# Side-chain changes in a nanobody against a bacterial cytotoxin

The target was a bacterial cytotoxin.

Target sequence: MPKIEFSEHFLKLYDRLPAVIQDKVRKQIRLLAENPHHPSLQTKPIQGARGIYEARVDQNYRMTYERREDDTLLLRVVAQHDQAIKNP

Starting nanobody sequence: QVQLVESGGGMVQPGGSLRLSCAASGFTFSNYFMSWVRRAPGKGPEWVSDIAQTGRITWYADSVKGRFTISRDNAKNTLYLQMNSLKPEDTALYYCARMAFGGLVVIDHWGQGTQVTVSS

Co-folded model of the target and the binder:
Amino acid sequence: MPKIEFSEHFLKLYDRLPAVIQDKVRKQIRLLAENPHHPSLQTKPIQGARGIYEARVDQNYRMTYERREDDTLLLRVVAQHDQAIKNP
Amino acid sequence: QVQLVESGGGMVQPGGSLRLSCAASGFTFSNYFMSWVRRAPGKGPEWVSDIAQTGRITWYADSVKGRFTISRDNAKNTLYLQMNSLKPEDTALYYCARMAFGGLVVIDHWGQGTQVTVSS
């Protein structure tokens, strides 16, 4: 099972999310910890950002993470889709 | 040896408050997700709340959202549960639990529990 870490930037972005989105993010973090390939996450690499992946939070929100060699997933960004992909 | 020692339980009237503490030793506390689990009389374990390593992300069972607050002080190796607006159905033995290293799914150590009793 992967280890989960959070960047300070992720935590700052998370703190500013609407409460309902924070609830969904917490749910998706638990799924990511259980299985990064869970279908609900729709994980995929981000074009132009080597080593960085996106996972779905809901229709409008995404989170991004970096997969490290020690099986650590570092959560980097959570934001609306265009913002998350532009600066992952 | 990993040790988790709960305290702060007691008897309280409905609507009252209690703050549970869990003193952790024998491991690097700040590396682990932590959890509170409770067991009511005649029932199996019920998950209450989880907290991430830094304390900045928390999870709650629906039955306690808005009433309970999980927190941690990594400098003191201590996990907390602030319980407000207590109800008779909150009566249980409350356990501090450590999640398996780096994970959020599997509990690998438990304390002995502290009893919370809510009755008029």

The structures and binding effects described here come from computation, not from measurement.

## L104Q

The first mutant carried L104Q in the binder's CDR3 (numbering runs sequentially along each chain, not by an antibody scheme). Predicted binding after this change was reduced relative to the starting design.

The leucine had rested against R30 and A33 on a target helix. Glutamine has a similar reach but ends in a polar amide, which may have suited that surface poorly. The mutant could not be placed reliably on the target, so the starting design remained the current lead.

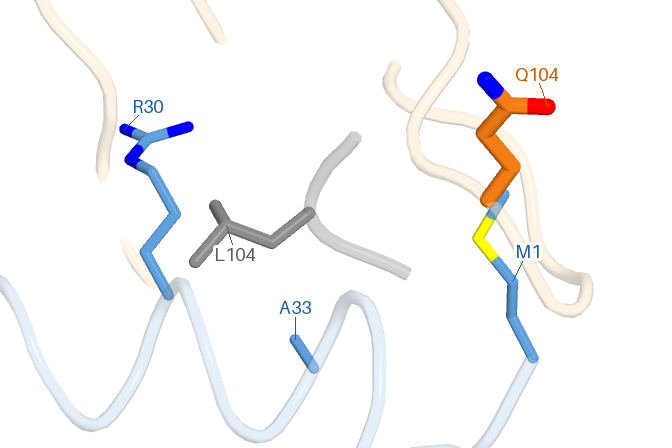
L104Q laid onto the earlier design's pose, with the old side chain in gray, the new one in orange and target M1, R30 and A33 in blue. Only one of the repeated predictions is pictured each time, with dashes for its possible hydrogen bonds; the text goes by what most predictions agree on, which may be fewer bonds.

## A52W

Adding A52W to the binder's CDR2 was expected to make binding weaker. The alanine had only grazed target F6. Tryptophan offered much more nonpolar surface, but its rigid ring system may have been too large for the space. With no dependable model of the complex, crowding remained only an inference. The change was dropped.

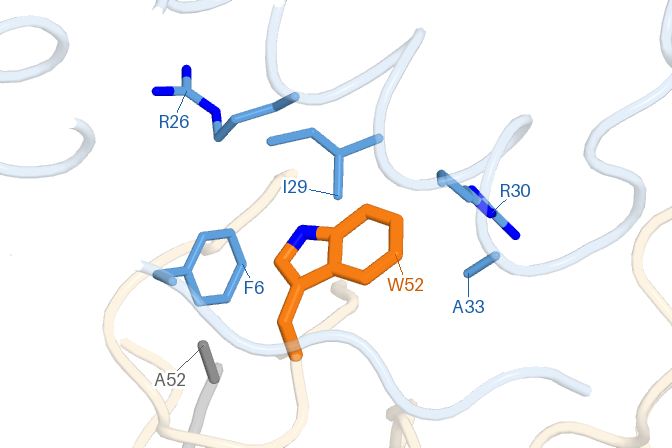
A52W with target F6, R26, I29, R30 and A33.

## Q53R and R56H

The complex with the binder bearing Q53R and R56H, both in CDR2, was predicted to be looser than with the current lead.

Binder Q53 had formed a hydrogen bond to the backbone of target I4, while binder R56 had made salt bridges to target E8 and D15 and lain against L11. Histidine is shorter than arginine and mostly uncharged, so it would probably struggle to keep those bridges. However, the mutant's placement was uncertain, and neither change could be blamed alone. Both were discarded.

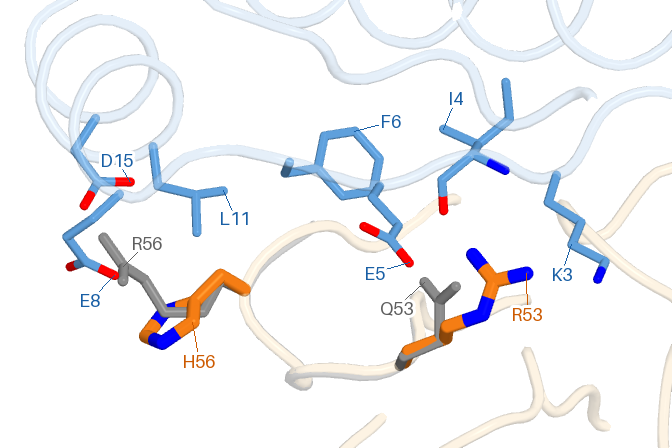
Q53R and R56H laid onto the earlier design's pose, with target K3, I4, E5, F6, E8, L11 and D15.

## G102R

Modelled binding after G102R, in CDR3, was reduced. The binder's glycine had made a hydrogen bond, backbone to backbone, with I4 on a target strand. Arginine added a long, positive side chain near target K3, but no trustworthy arrangement of the complex emerged to show whether that mattered. The current lead kept its glycine.

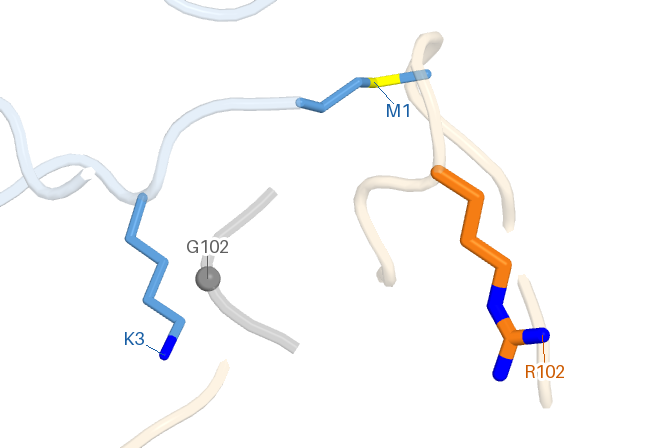
G102R laid onto the earlier design's pose, with target M1 and K3.

## V106W

Introducing V106W into CDR3 was predicted to weaken binding. The valine had made no lasting contact with the target, and the mutant's position on the target was unresolved, so the contacts did not explain the result. The change was not kept.

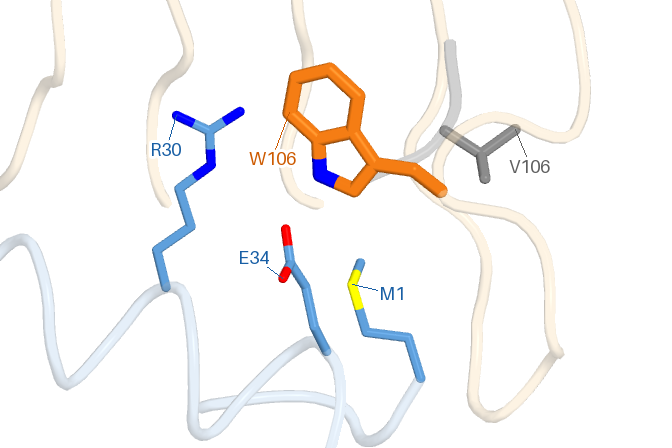
V106W with target M1, R30 and E34.

## A52M

With A52M in the binder's CDR2, the complex was computed to be far tighter than with the current lead.

Where alanine had scarcely reached target F6, methionine packed against both F6 and L11. Elsewhere, binder V106 came into contact with target M1. Methionine is nonpolar, unbranched and flexible, so it plausibly filled a gap that alanine left open and that tryptophan could not fit. This mutant became the current lead.

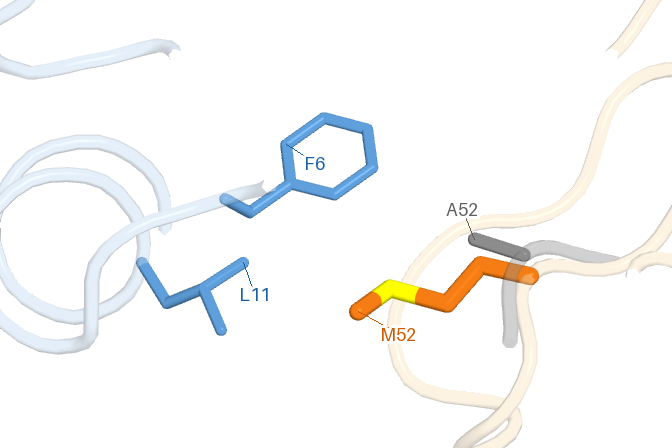
A52M with target F6 and L11.

## M99N

Predicted binding after M99N, in CDR3, was greatly improved over the A52M lead.

Neither methionine nor asparagine touched the target consistently. The new contacts appeared elsewhere, between binder W59 and target F6 and between binder L104 and target I29. The smaller, polar residue may have let CDR3 and its neighbours settle closer to the target, although the contacts did not reveal how. The current lead now carried A52M and M99N.

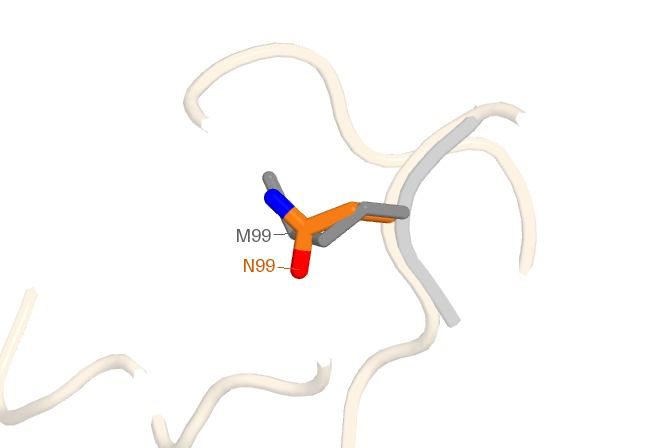
M99N, with no target residue close enough to be drawn.

## L104F

Adding L104F to CDR3 was expected to make binding much weaker.

Phenylalanine touched the same target residues as leucine: I29, R30 and A33. In CDR2, however, binder T58 lost its backbone hydrogen bond to target R26, and binder W59 parted from target F6 and R30. The larger ring probably kept its own place at the expense of the surrounding fit. Leucine was retained.

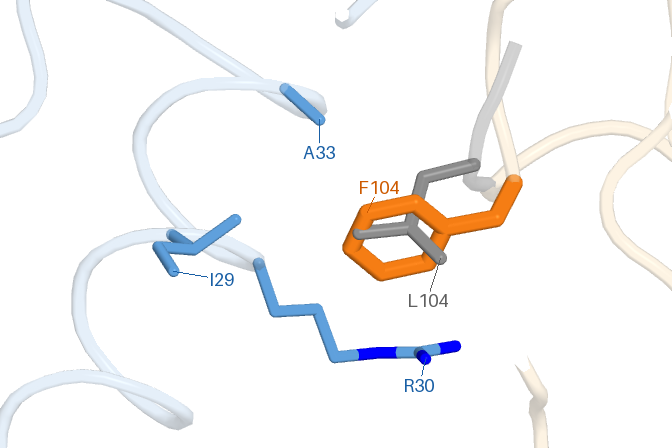
L104F with target I29, R30 and A33.

## M52D

The complex formed by the binder bearing M52D in CDR2 was predicted to be far looser than with the current lead.

Aspartate still met target F6 but no longer reached L11. Binder W59 lost target F6 and R30, and binder L104 lost target I29, although binder F33 gained a contact with target I4. A short, charged side chain is costly to bury against nonpolar residues, which likely contributed to the loss. Methionine stayed.

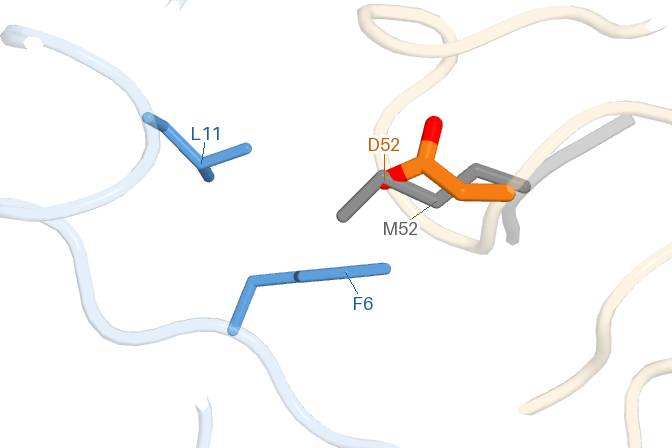
M52D with target F6 and L11.

## N31D and L104F

Computed binding after N31D in CDR1 together with L104F in CDR3 was sharply reduced.

Binder position 31 had no persistent target contact with either side chain. Binder F104 kept target I29 and R30 but lost A33, and binder T58 and W59 gave up the same contacts as with L104F alone. That earlier mutant suggested that phenylalanine was enough to explain the decline, with no evident rescue by N31D. Neither change was carried forward.

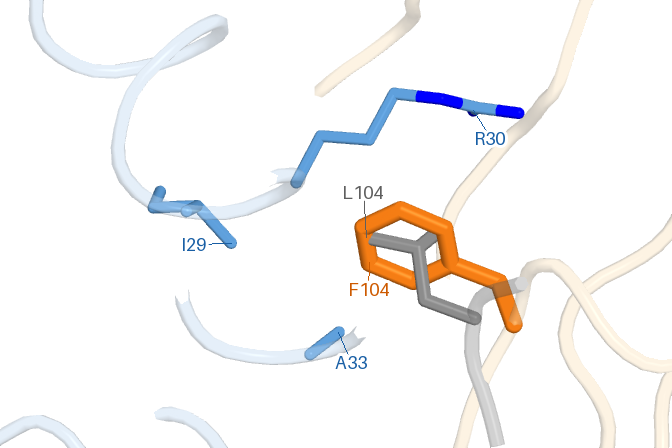
L104F in the double mutant, with target I29, R30 and A33.

## T54R and G102R

Adding T54R in CDR2 and G102R in CDR3 was expected to leave binding about the same.

Binder T54 had lacked a regular partner, whereas R54 formed a salt bridge with target E8. At the same time, binder R56 lost its own bridge to E8, so one pairing replaced another. Binder R102 preserved glycine's backbone bond to target I4, lay against K3 and E5, and made a salt bridge to E5.

Exposed charge pairs often yield little because water already solvates them well, which may be why the additions brought no clear benefit. Arginine could evidently be accommodated at position 102 in this setting, though both the lead and position 54 differed from the earlier G102R mutant. The current lead was unchanged.

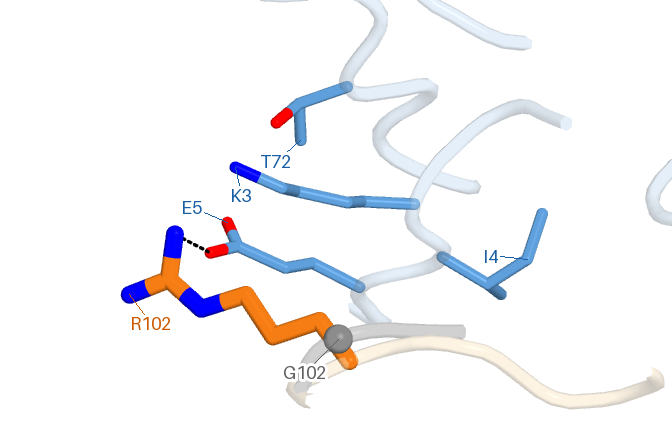
G102R with target K3, I4, E5 and T72.

## F33N

With F33N in CDR1, the modelled complex was looser than with the current lead.

The binder's phenylalanine had leaned on target F6, while asparagine found no stable partner. Binder L104 gained a backbone hydrogen bond to target R30 but lost touch with I29. The aromatic ring probably helped to cover target F6 in a way that a small amide could not, and it was kept.

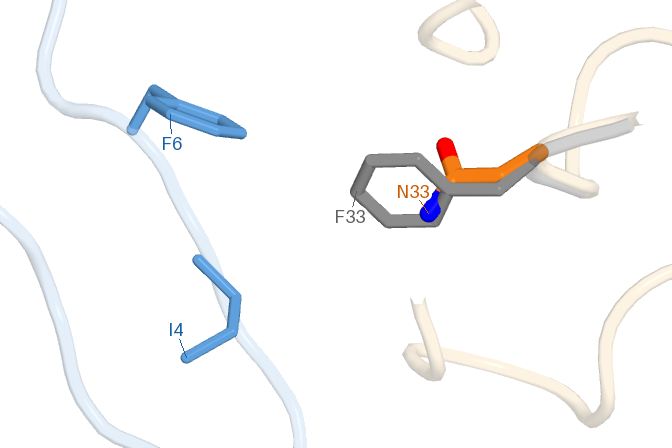
F33N with target I4 and F6.

## I57Q

Predicted binding after I57Q, in CDR2, was greatly reduced. The isoleucine had nestled among target F6, L11 and R26. Glutamine would bring a polar group into this largely nonpolar cluster, perhaps without partners to replace the water it shed. No reliable pose was available to confirm this, and the change was set aside.

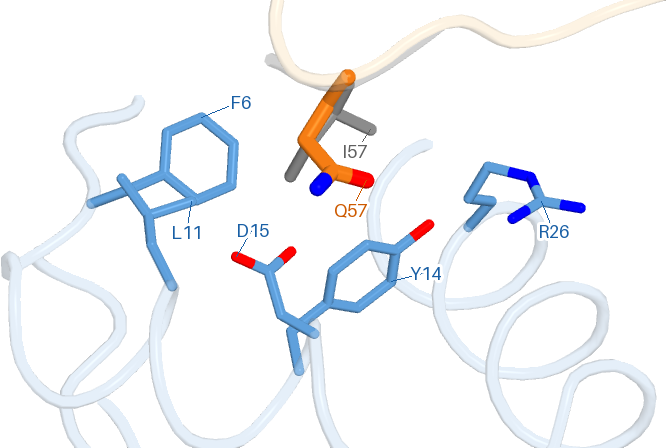
I57Q laid onto the earlier design's pose, with target F6, L11, Y14, D15 and R26.

## G102I

Placing G102I in CDR3 was predicted to make binding much weaker.

The glycine's backbone bond to target I4 disappeared, and isoleucine lay instead against target I29, R30 and A33, the patch used by binder L104 in the current lead. Binder Q53 gained a hydrogen bond to the backbone of target I4, but binder T58, W59 and V105 lost their respective contacts with target R26, F6 and A33.

Since arginine had been able to keep the backbone bond, size alone was an unlikely cause. Isoleucine's nonpolar side chain, branched close to the backbone, may have favored a different seating of the loop. Glycine was retained.

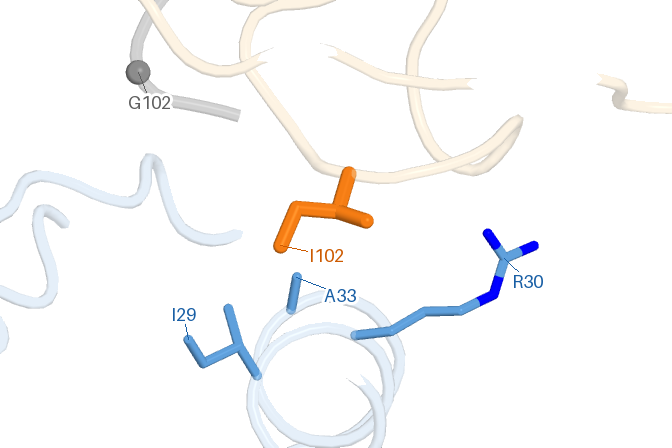
G102I with target I29, R30 and A33, the old binder laid onto the new pose.

## F101E and G103Q

The complex with the binder bearing F101E and G103Q, both in CDR3, was predicted to be tighter than with the current lead.

Binder position 101 only brushed target K3, whether as phenylalanine or as glutamate. Binder G103 had made a glancing contact with target P2, whereas Q103 formed a hydrogen bond to the backbone of target M1 and packed against M1 and K3.

The new contacts belonged to glutamine, but glutamate's negative charge may also have suited the nearby target K3. Neither change was tried alone, so the credit could not be divided. Both joined A52M and M99N in the current lead.

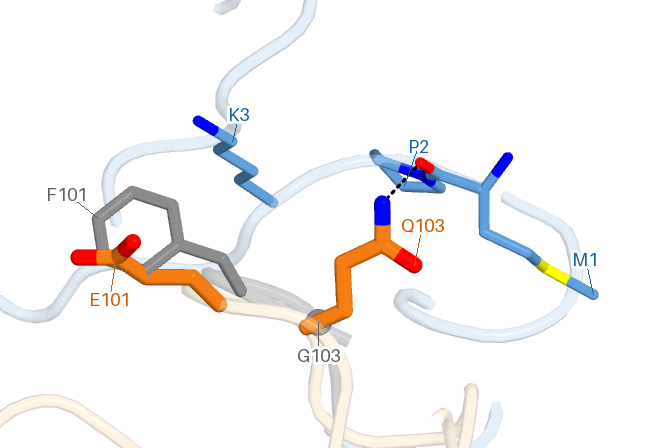
F101E and G103Q with target M1, P2 and K3.

## L104F alongside E101 and Q103

Modelled binding after L104F was reduced relative to this new lead. Phenylalanine again matched leucine's contacts with target I29, R30 and A33, and binder W59 again lost target R30. That loss recurred in every mutant containing L104F, supporting the idea that the ring disturbed neighbouring packing. The change was dropped.

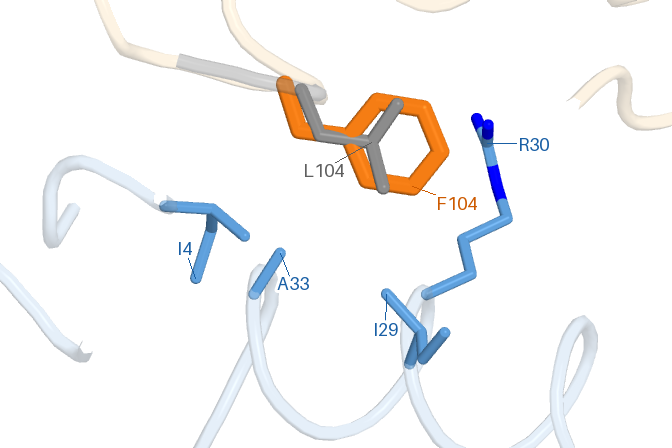
L104F with target I4, I29, R30 and A33.

## L104N

Adding L104N to CDR3 was expected to make binding far weaker.

Leucine's packing against target I29, R30 and A33 gave way to just a backbone hydrogen bond to R30, and binder W59 also lost its contact with that residue. Taken with the glutamine and phenylalanine mutants, this suggested that the site needed both nonpolar character and moderate size. Leucine stayed in place.

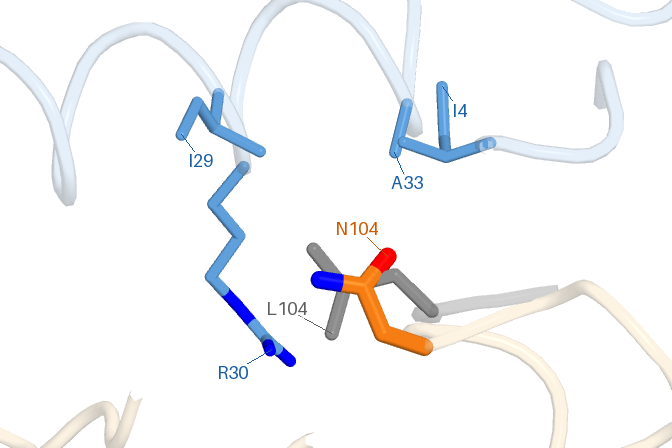
L104N with target I4, I29, R30 and A33.

## V105L

With V105L in CDR3, the complex was predicted to be about as tight as with the current lead. Both side chains lay against target M1, R30, A33 and E34, although binder Q103 lost its contact with target K3 in the mutant. The position apparently had room for an extra carbon but gained little from it. The change was not adopted.

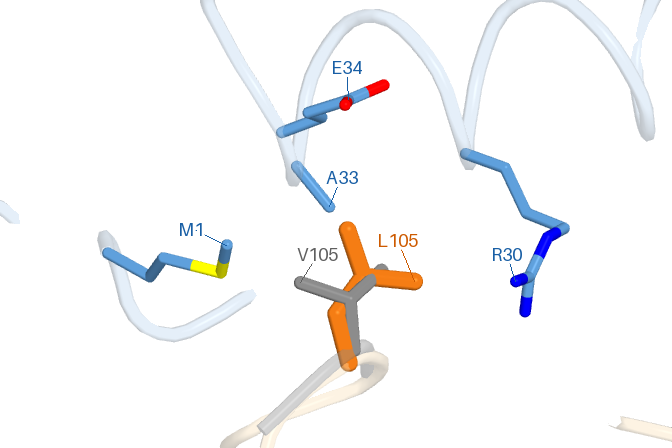
V105L with target M1, R30, A33 and E34.

## The final design and what the target favors

The best design carried A52M, M99N, F101E and G103Q. It was predicted to bind far better than the starting nanobody, and its interface was modelled with confidence.

Final sequence: QVQLVESGGGMVQPGGSLRLSCAASGFTFSNYFMSWVRRAPGKGPEWVSDIMQTGRITWYADSVKGRFTISRDNAKNTLYLQMNSLKPEDTALYYCARNAEGQLVVIDHWGQGTQVTVSS

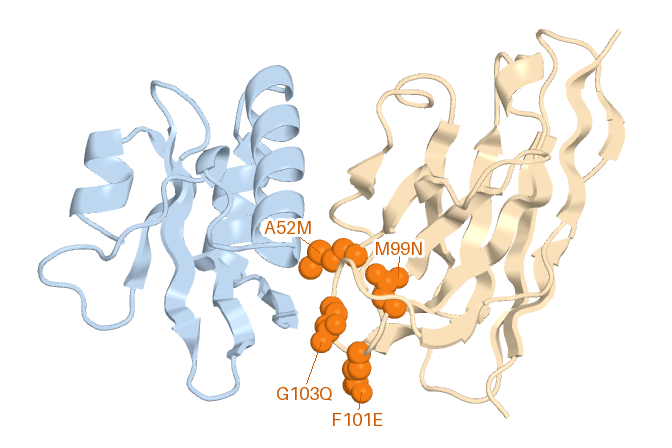
The whole final complex, with the target in pale blue, the binder in pale orange and the side chains that differ from the start as orange spheres.

The predictions favored a nonpolar cluster around target F6 and L11. Binder M52 and I57 reached both residues, while the aromatic F33 and W59 closed in on F6. Position 52 did best with flexible methionine, rather than small alanine, bulky tryptophan or charged aspartate.

Along the target helix spanning R26 to E34, the models favored binder W59 together with medium-sized aliphatic residues: leucine at 104 and either valine or leucine at 105. At the target's N-terminus, they favored keeping the backbone bond from binder G102 to target I4, flanked by the binder pair E101 and Q103. Asparagine was preferred to methionine at binder position 99, apparently for an indirect reason.

Complementary charges completed the modelled interface, although none was tested alone. Binder R56 paired with target E8 and D15, binder D50 with target R30, and the binder's framework K65 with target D23.

The predictions argued against polar amides at binder positions 33, 57 and 104, aromatic bulk at 52, 104 and 106, and isoleucine at 102, and they showed no advantage for added arginines. Overall, they favored side chains that filled the available space while leaving their neighbours' contacts intact, especially those of binder W59.